Substitutions in a minibinder against the S23 ribosomal protein

The target was the S23 ribosomal protein, or possibly one domain of it, with this sequence: MKRHNYKNLKIWSIGIEIVDMVFIMTEKFPKEEKFGLISQINRCSISIPSNIAEGSSRSDKSFSHFIDIALGSSFELETQMIIAFKRKDITQEELNNIEEKLAEFQKMTMSFQNKL

The site lay on the target's helices, and the starting design was an 84-residue helical minibinder: MSYAERARKFSEVLTELVEEGSDSDIKNVLELNRAFHELMANPPESLAELKKAFRAKAAELFPDTPKELRDEIEDALDEIFDDD

Modelled complex:
């Protein structure tokens, strides 16, 4: 049985950075978005590091499954952020920044998953 | 195909819908995105049943969407859920 200390994993740290970026952005959204877009974005962003942390306590096969969920959440979040941009809730610069961080997460996490 | 691989392809489809869609379509894209990921997290036993459930949800969400766009969604869903 292998165990990973998730606090030492770069993919977890990037996931936490994504959460921080998302909450800073959604805090500024109009409150009309609160029970739709804001709620979905915030919950989805938290899922990313949460699934990495949960998977890290399990076998490598099970960990790979939780990583797959974290990756799925990252693509779900990417769509949500594009919608936020189209609704003018975030700027082009904000969209570019979160997309860059999401791409970094996705590439690094896929590489990590392949090595399990 | 893994959940992550299907999610990546699906996000490309939804991005196109957001680019081409009305404000009403964009709201429904958000719900379709949520529905897809909920189904993938707790899938039925067969891929055929998953595909059927998701097609039903998409039809519910986009009843007034132009045929061209609906056909694109259906083609993309076929590709995403193709087990070959």
């Amino acid at each position: 049985m292998k165990r990973h200390n998730y606090k030492n994993l770069k993919i977890w740290s990037i996931g936490i950075e994504i959460v921080d970026m998302v909450f800073i952005m959604t805090e500024k959204f109009p409150k009309e978005e609160k029970f739709g877009l804001i709620s979905q974005i915030n919950r989805c962003s938290i899922s990313i590091p949460s699934n990495i942390a949960e998977g890290s306590s399990r076998s490598d096969k099970s960990f790979s499954h939780f990583i797959d969920i974290a990756l799925g959440s990252s693509f779900e979040l990417e769509t949500q952020m594009i919608i936020a941009f189209k609704r003018k809730d975030i700027t082009q610069e904000e969209l570019n920044n979160i997309e860059e961080k999401l791409a970094e997460f996705q590439k690094m996490t896929m590489s990590f998953q392949n090595k399990l | 195909m893994s959940y992550a691989e299907r999610a990546r392809k699906f996000s490309e489809v939804l991005t196109e819908l957001v680019e081409e869609g009305s404000d009403s379509d964009i709201k429904n894209v958000l719900e379709l995105n949520r529905a897809f990921h909920e189904l993938m997290a707790n899938p039925p036993e067969s891929l055929a049943e998953l595909k059927k459930a998701f097609r039903a949800k998409a039809a519910e969400l986009f009843p007034d969407t132009p045929k061209e766009l609906r056909d694109e969604i259906e083609d993309a869903l076929d590709e995403i859920f193709d087990d070959d």

The binder's first helix ran from target Asp68, Ile69, Leu71 and Gly72, across Phe75 and Thr79, to Ile82 and Lys86. Its second helix met target Leu37, Gln40, Glu76, Thr79 and Ile83. All structures and binding outcomes described here were computed, and none was measured. Each round altered the working design, meaning the best one so far, and was judged against it.

Round 1 tried Ala7Phe in the first helix, where the alanine rested against target Phe75. Given this substitution, the binder was predicted to bind far worse. The phenylalanine reached target Gly72 as well as Phe75, but binder Tyr3 and Ala4 lost their backbone hydrogen bonds to target Asp68. The bulky ring probably wedged the start of the helix away from the target.

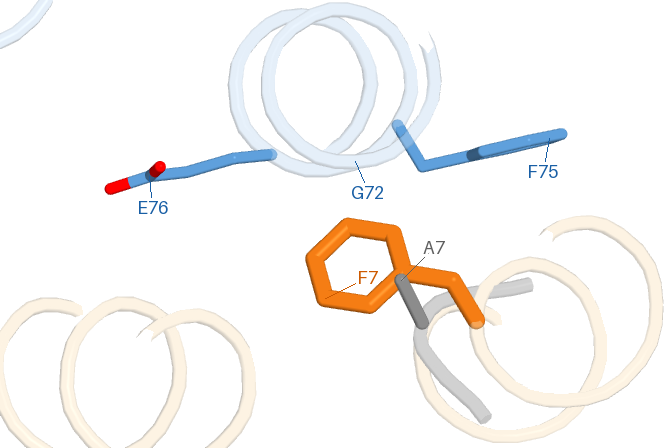
Ala7Phe near target Gly72, Phe75 and Glu76, with the old side chain in gray, the new one in orange and target residues in blue. Here and below, any dashes link polar atoms that lie close in one sampled model; the description keeps to bonds found in a majority of the models.

Round 2 tested Tyr3Asn. The tyrosine lay against target Ile69 and Gly72, with its backbone hydrogen-bonded to Asp68. The substitution was predicted to be detrimental to binding. Asparagine made no lasting contact, and binder Ala4 also lost its bond to Asp68. The ring may have held this end of the helix down by covering a surface that a short polar side chain could not.

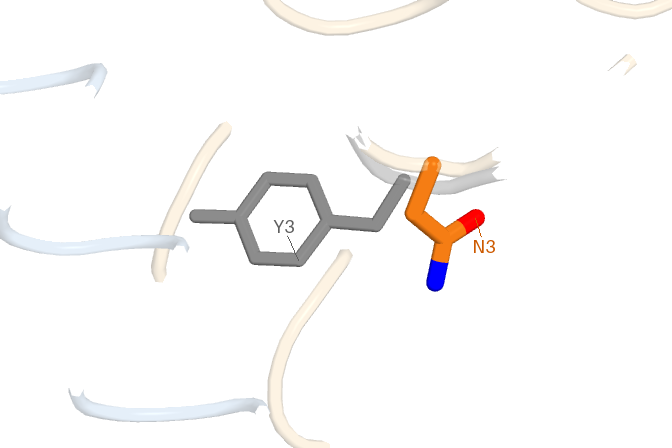
Tyr3Asn, with the old binder laid onto the new pose and no target residue near enough to draw.

Round 3 made Ser11His, midway along the first helix, where the serine only grazed target Phe75 and Thr79. Our calculations indicated that it favored complex formation, and it was kept. Histidine lay against target Phe75 and Glu78 and hydrogen-bonded to Thr79. Serine is a relatively poor helix former, however, so the gain may have come from its removal rather than from these contacts.

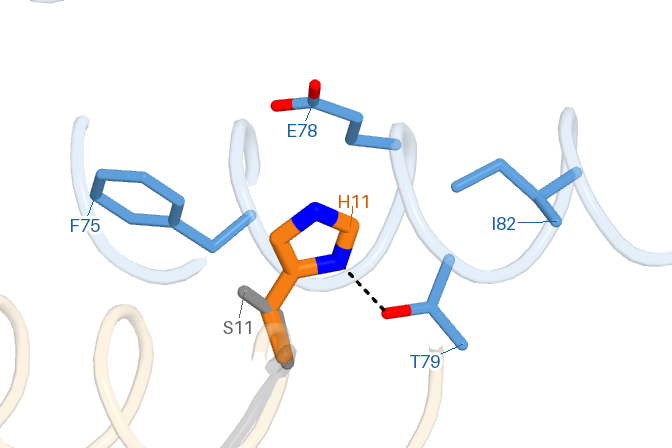
Ser11His beside target Phe75, Glu78, Thr79 and Ile82.

Round 4 introduced Ile26Leu in the second helix, where the isoleucine touched target Lys86. The expected effect on affinity was beneficial, and Leu26 was carried forward. Leucine touched the same lysine, so the contacts did not explain the gain. Its greater preference for helices may have contributed.

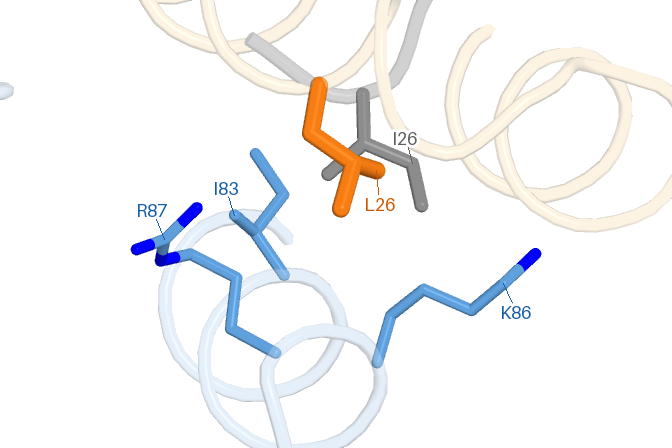
Ile26Leu near target Ile83, Lys86 and Arg87.

Round 5 tried Arg8Lys at a first-helix position that leaned on target Phe75. By the model's reckoning, the variant was about as good a binder as the working design, which stayed unchanged. Lysine preserved the contact, probably because either residue can lay a long hydrocarbon stem against an aromatic ring.

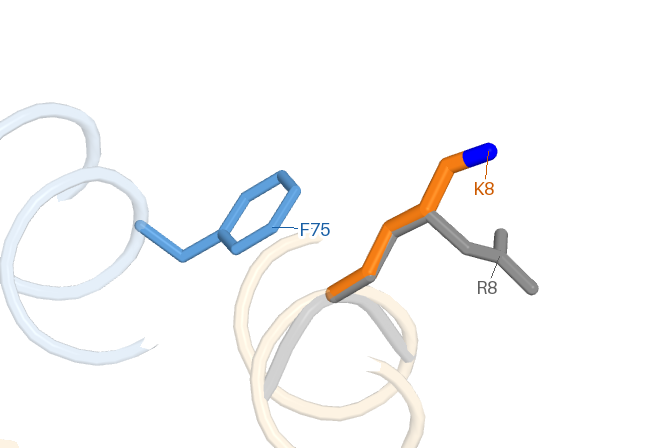
Arg8Lys next to target Phe75.

Round 6 combined Ala4Arg and Asn33Tyr. Binder Ala4 touched target Leu71 and bonded through its backbone to Asp68, while Asn33, in the second helix, touched target Thr79 and hydrogen-bonded to the backbone of Glu76. With both substitutions, the binder was expected to bind far worse. It could not be placed on the target with confidence, so no new contacts could be assigned. Either larger side chain might have crowded a close-fitting spot, but their effects could not be separated.

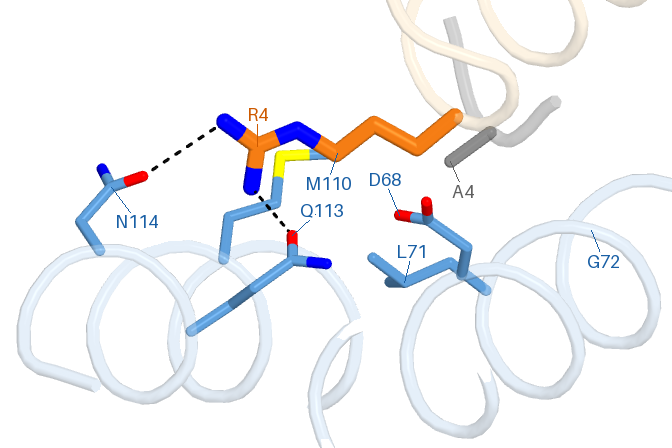
Ala4Arg with target residues including Asp68, Leu71 and Gly72.

Round 7 paired Val18Ile in the first helix with Ala41Arg in the second. The valine touched target Lys86, and the alanine had no consistent partner. Together the substitutions were predicted to be beneficial for binding, and both entered the working design. Ile18 reached target Ile82 as well as Lys86, Arg41 formed a salt bridge with target Glu76, and binder Tyr3 added a contact with target Asp68. Extra nonpolar contact and charge pairing were both plausible causes, though neither substitution was tested alone.

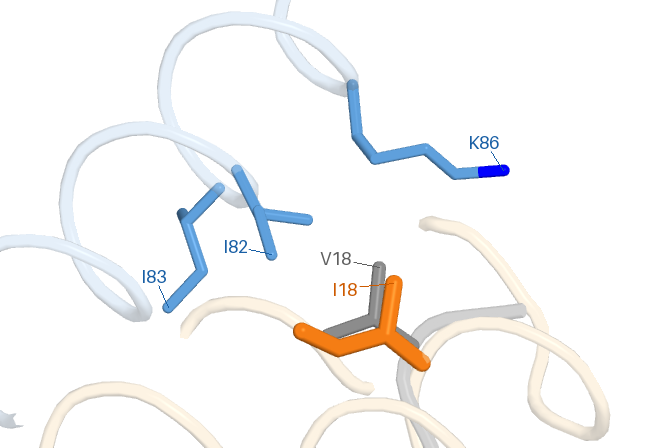
Val18Ile beside target Ile82, Ile83 and Lys86.

Round 8 tested His37Lys in the second helix, where the histidine rested on target Glu76. The calculations indicated that it strongly disfavored complex formation. Lysine gained a hydrogen bond to target Ser73 and a salt bridge to Glu76, but binder Arg41 lost its own bridge to that glutamate, and binder Leu30 left target Gln40. The new charge probably competed with Arg41, one helical turn away, while giving up the fit of the histidine ring.

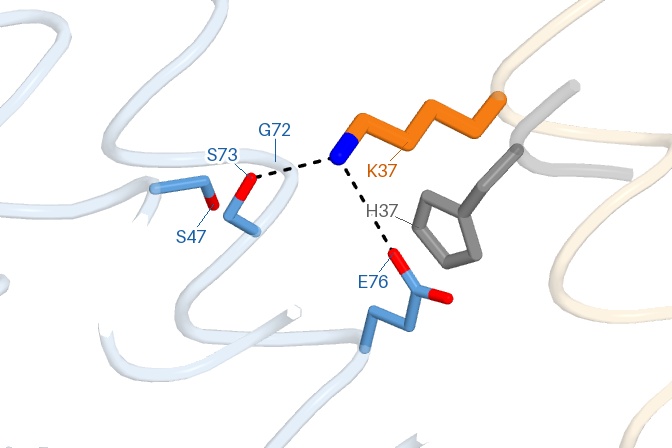
His37Lys among target Ser47, Gly72, Ser73 and Glu76.

Round 9 applied His11Ser and Leu26Ile, restoring two starting residues. The histidine had engaged target Phe75, Glu78 and Thr79, and the leucine had touched Lys86. The computed effect on affinity was detrimental. Serine again only skimmed Phe75 and Thr79, while isoleucine now lay against target Ile83. This agreed with rounds 3 and 4, without showing how much each reversal cost.

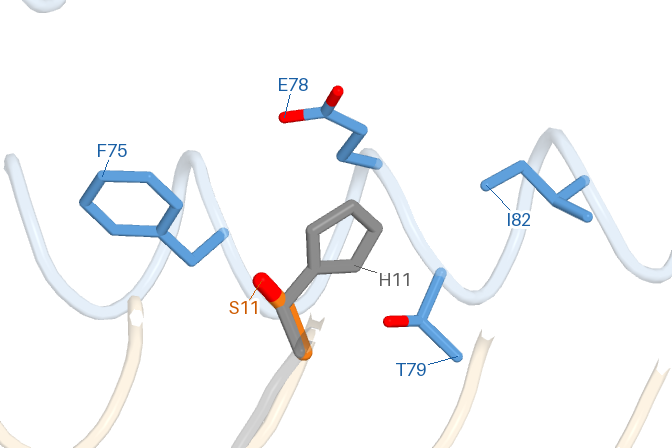
His11Ser near target Phe75, Glu78, Thr79 and Ile82.

Round 10 tried His37Arg, again replacing the ring that rested on target Glu76. The model rated this variant a much weaker binder than the working design. Arginine kept that contact and added a salt bridge, but binder Arg41 lost its bridge and binder His11 slipped off target Phe75. As with lysine, a second positive side chain seemed to take over Glu76 at the expense of the existing arrangement.

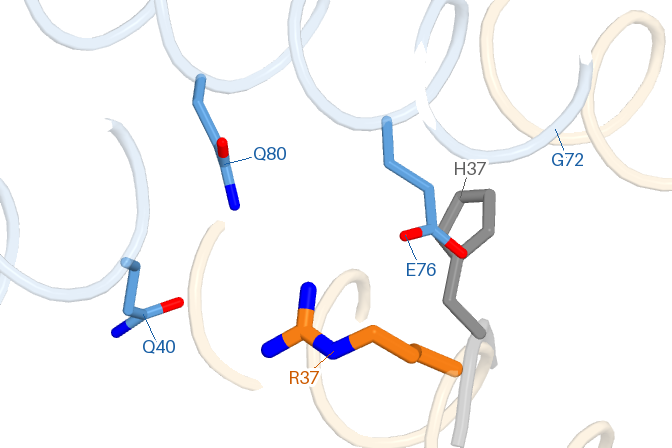
His37Arg among target Gln40, Gly72, Glu76 and Gln80.

Round 11 combined His11Phe and His37Ser. Binder His11 had touched target Phe75 and Glu78 and bonded to Thr79, and His37 had lain against target Glu76. Given this pair, the binder was predicted to bind far worse. Phe11 touched Phe75 and Thr79 without the hydrogen bond, and Ser37 hydrogen-bonded to Glu76. Farther off, binder Tyr3 and Ala4 lost their backbone bonds to target Asp68. This suggested a shift of the first helix, which could not be pinned on either substitution.

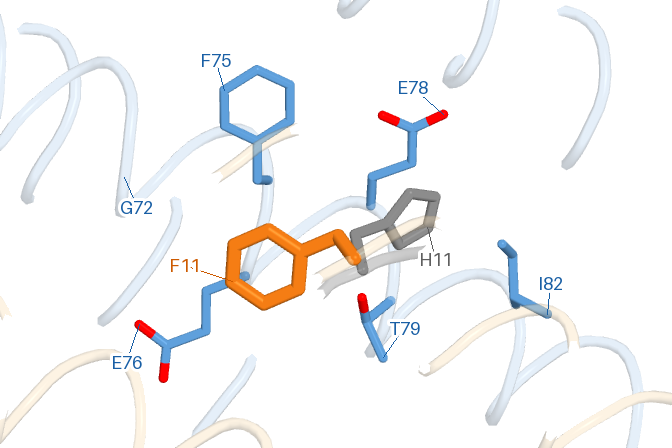
His11Phe with target residues including Phe75, Glu78 and Thr79.

Round 12 made His11Ala alone, removing the ring that met target Phe75, Glu78 and Thr79. It was predicted to be roughly neutral for binding, and His11 stayed. Alanine scarcely reached Phe75 and Thr79, so the histidine's contacts appeared dispensable. Alanine favors helices much more than serine does, which might explain why it matched histidine when serine had not.

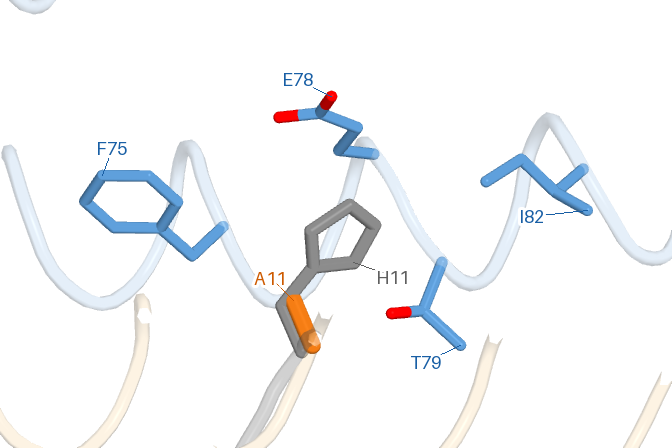
His11Ala beside target Phe75, Glu78, Thr79 and Ile82.

Round 13 tested Leu30Ala in the second helix, where the leucine spanned target Leu37, Gln40 and Ile83. Our calculations indicated that it was about neutral toward complex formation, and it was not adopted. Alanine retained only a faint contact with Ile83. Despite its reach, the leucine apparently contributed little on balance.

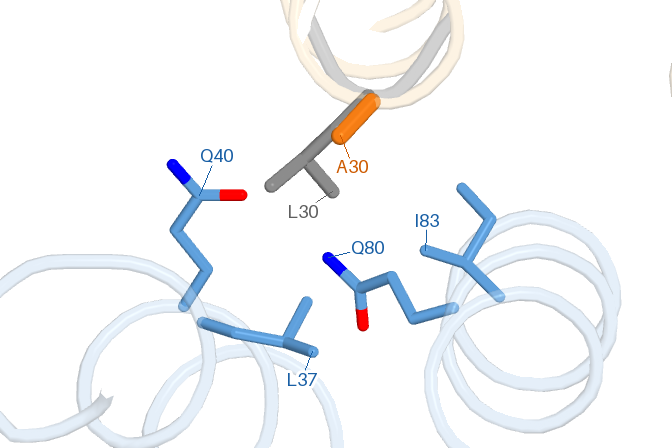
Leu30Ala near target Leu37, Gln40, Gln80 and Ile83.

Round 14 tried Arg34Tyr, one turn farther along, where the arginine just brushed target Gln40 and Glu76. No real effect on affinity was expected, and Arg34 remained. Tyrosine brushed the same residues, suggesting that this position lay at the margin of the interface.

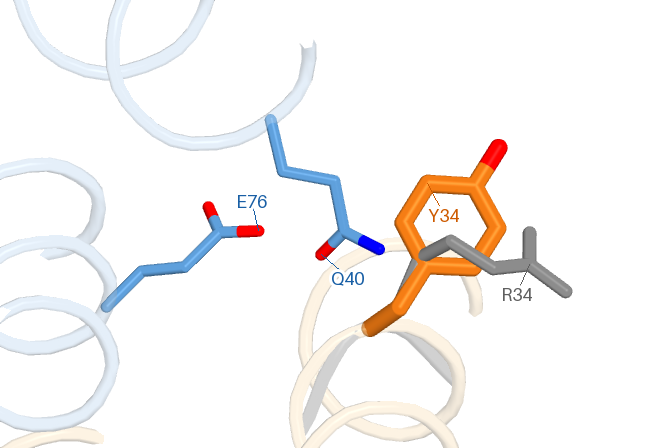
Arg34Tyr near target Gln40 and Glu76.

Round 15 introduced Ala7Val at the alanine facing target Phe75. By the model's estimate, the variant was a weaker binder than the working design. Valine touched target Gly72 and Phe75, and the second helix picked up contacts, but binder Tyr3 lost its bond to target Asp68 and its hold on Ile69 and Gly72. As with phenylalanine, added bulk here probably displaced the start of the first helix.

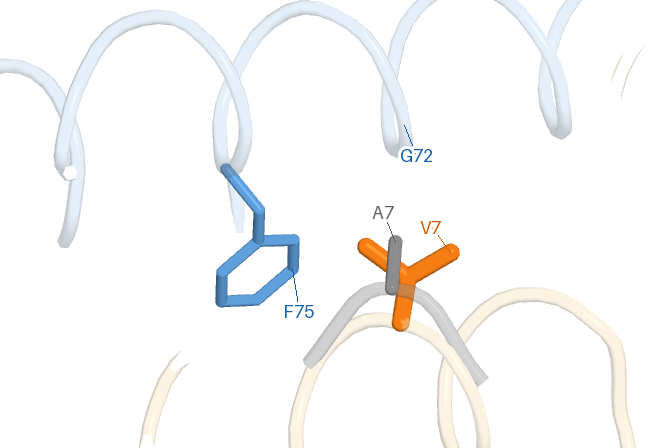
Ala7Val beside target Gly72 and Phe75.

Round 16 made Glu74Ser in the binder's fourth helix, at a residue with no stable target contact. With this substitution, the binder was expected to bind about as before, and it was not retained. Serine found no partner on the target either, consistent with a position outside the interface.

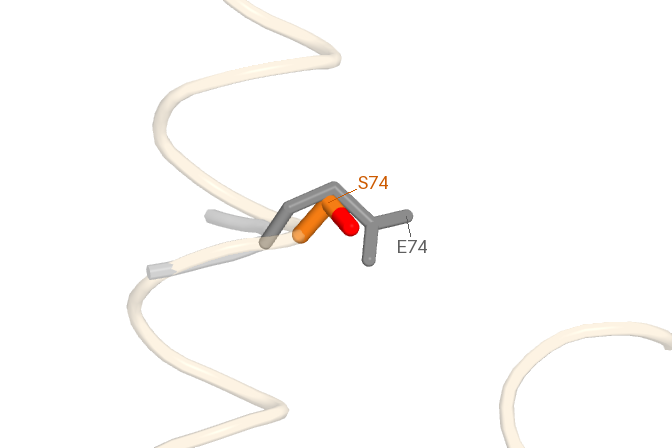
Glu74Ser, with no target residue near enough to draw.

Round 17 tested Ile18Leu, where the binder's isoleucine lay against target Ile82 and Lys86. It was predicted to be about neutral for binding, so Ile18 stayed. Leucine kept both contacts, reached target Ile83 and added a backbone hydrogen bond with Lys86, while binder Val29 lost touch with Ile83. The gains and the loss may have offset each other.

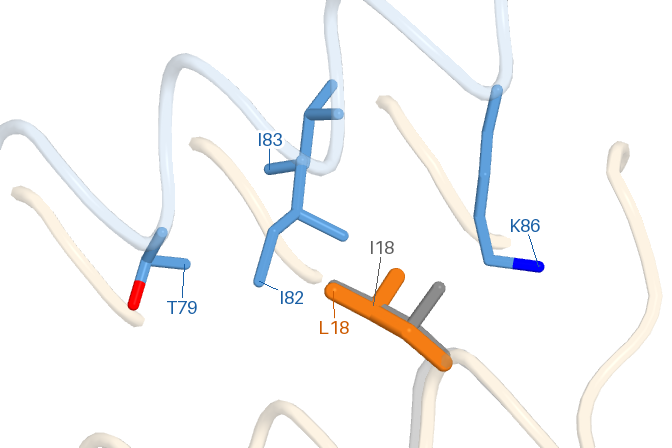
Ile18Leu among target Thr79, Ile82, Ile83 and Lys86.

Round 18 paired Phe54Met in the binder's third helix with Glu72Ile in its fourth. Neither old residue had a persistent target contact. The calculations indicated that the pair favored complex formation, and both were kept. The new residues did not engage the target either, and binder Val29 lost its contact with target Ile83, so the contacts did not account for the gain. One or both may have acted through the binder's own fold.

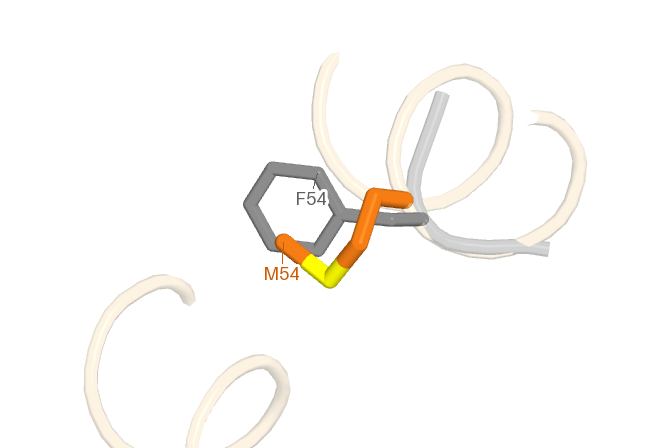
Phe54Met, with no target residue close enough to be shown.

The best design overall carried Ser11His, Val18Ile, Ile26Leu, Ala41Arg, Phe54Met and Glu72Ile. Its interface was modelled with confidence, and it was predicted to bind far better than the starting design. Its sequence was: MSYAERARKFHEVLTELIEEGSDSDLKNVLELNRAFHELMRNPPESLAELKKAMRAKAAELFPDTPKELRDIIEDALDEIFDDD

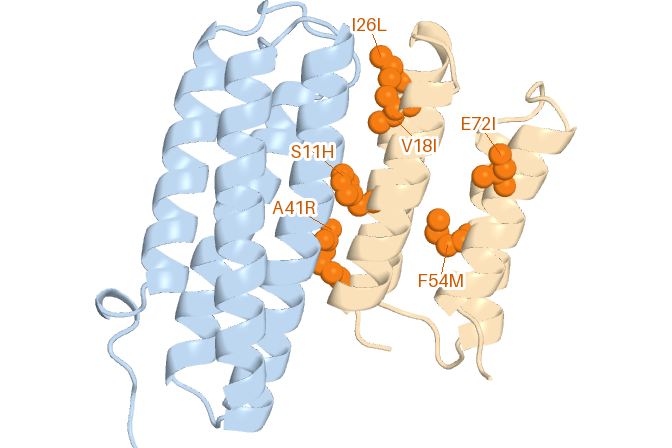
The whole final complex, with the target in pale blue, the binder in pale orange and side chains that differ from the start as orange spheres.

The predictions favored a binder whose first helix began snugly against target Asp68, which in the best design hydrogen-bonded to binder Ser2 and the backbones of Tyr3 and Ala4. That arrangement went with tyrosine at position 3, covering target Ile69 and Gly72, and a small alanine at position 7 against target Phe75. Farther along the binder, position 8 accepted arginine or lysine, and position 11 did as well with alanine as with histidine, but less well with serine. Near target Lys86, the predictions favored isoleucine or leucine at binder position 18 and leucine at 26.

Around target Glu76, the favored design had Asn33 bonded to the backbone, His37 resting against the residue and Arg41 supplying the salt bridge. Binder positions 30, 34 and 74 tolerated the substitutions tried. The predictions argued against bulk at position 7, asparagine at 3, lysine or arginine at 37 alongside Arg41, and the pairs Ala4Arg with Asn33Tyr and His11Phe with His37Ser. New contacts did not improve predicted binding when they came at the cost of established bonds to target Asp68 or Glu76.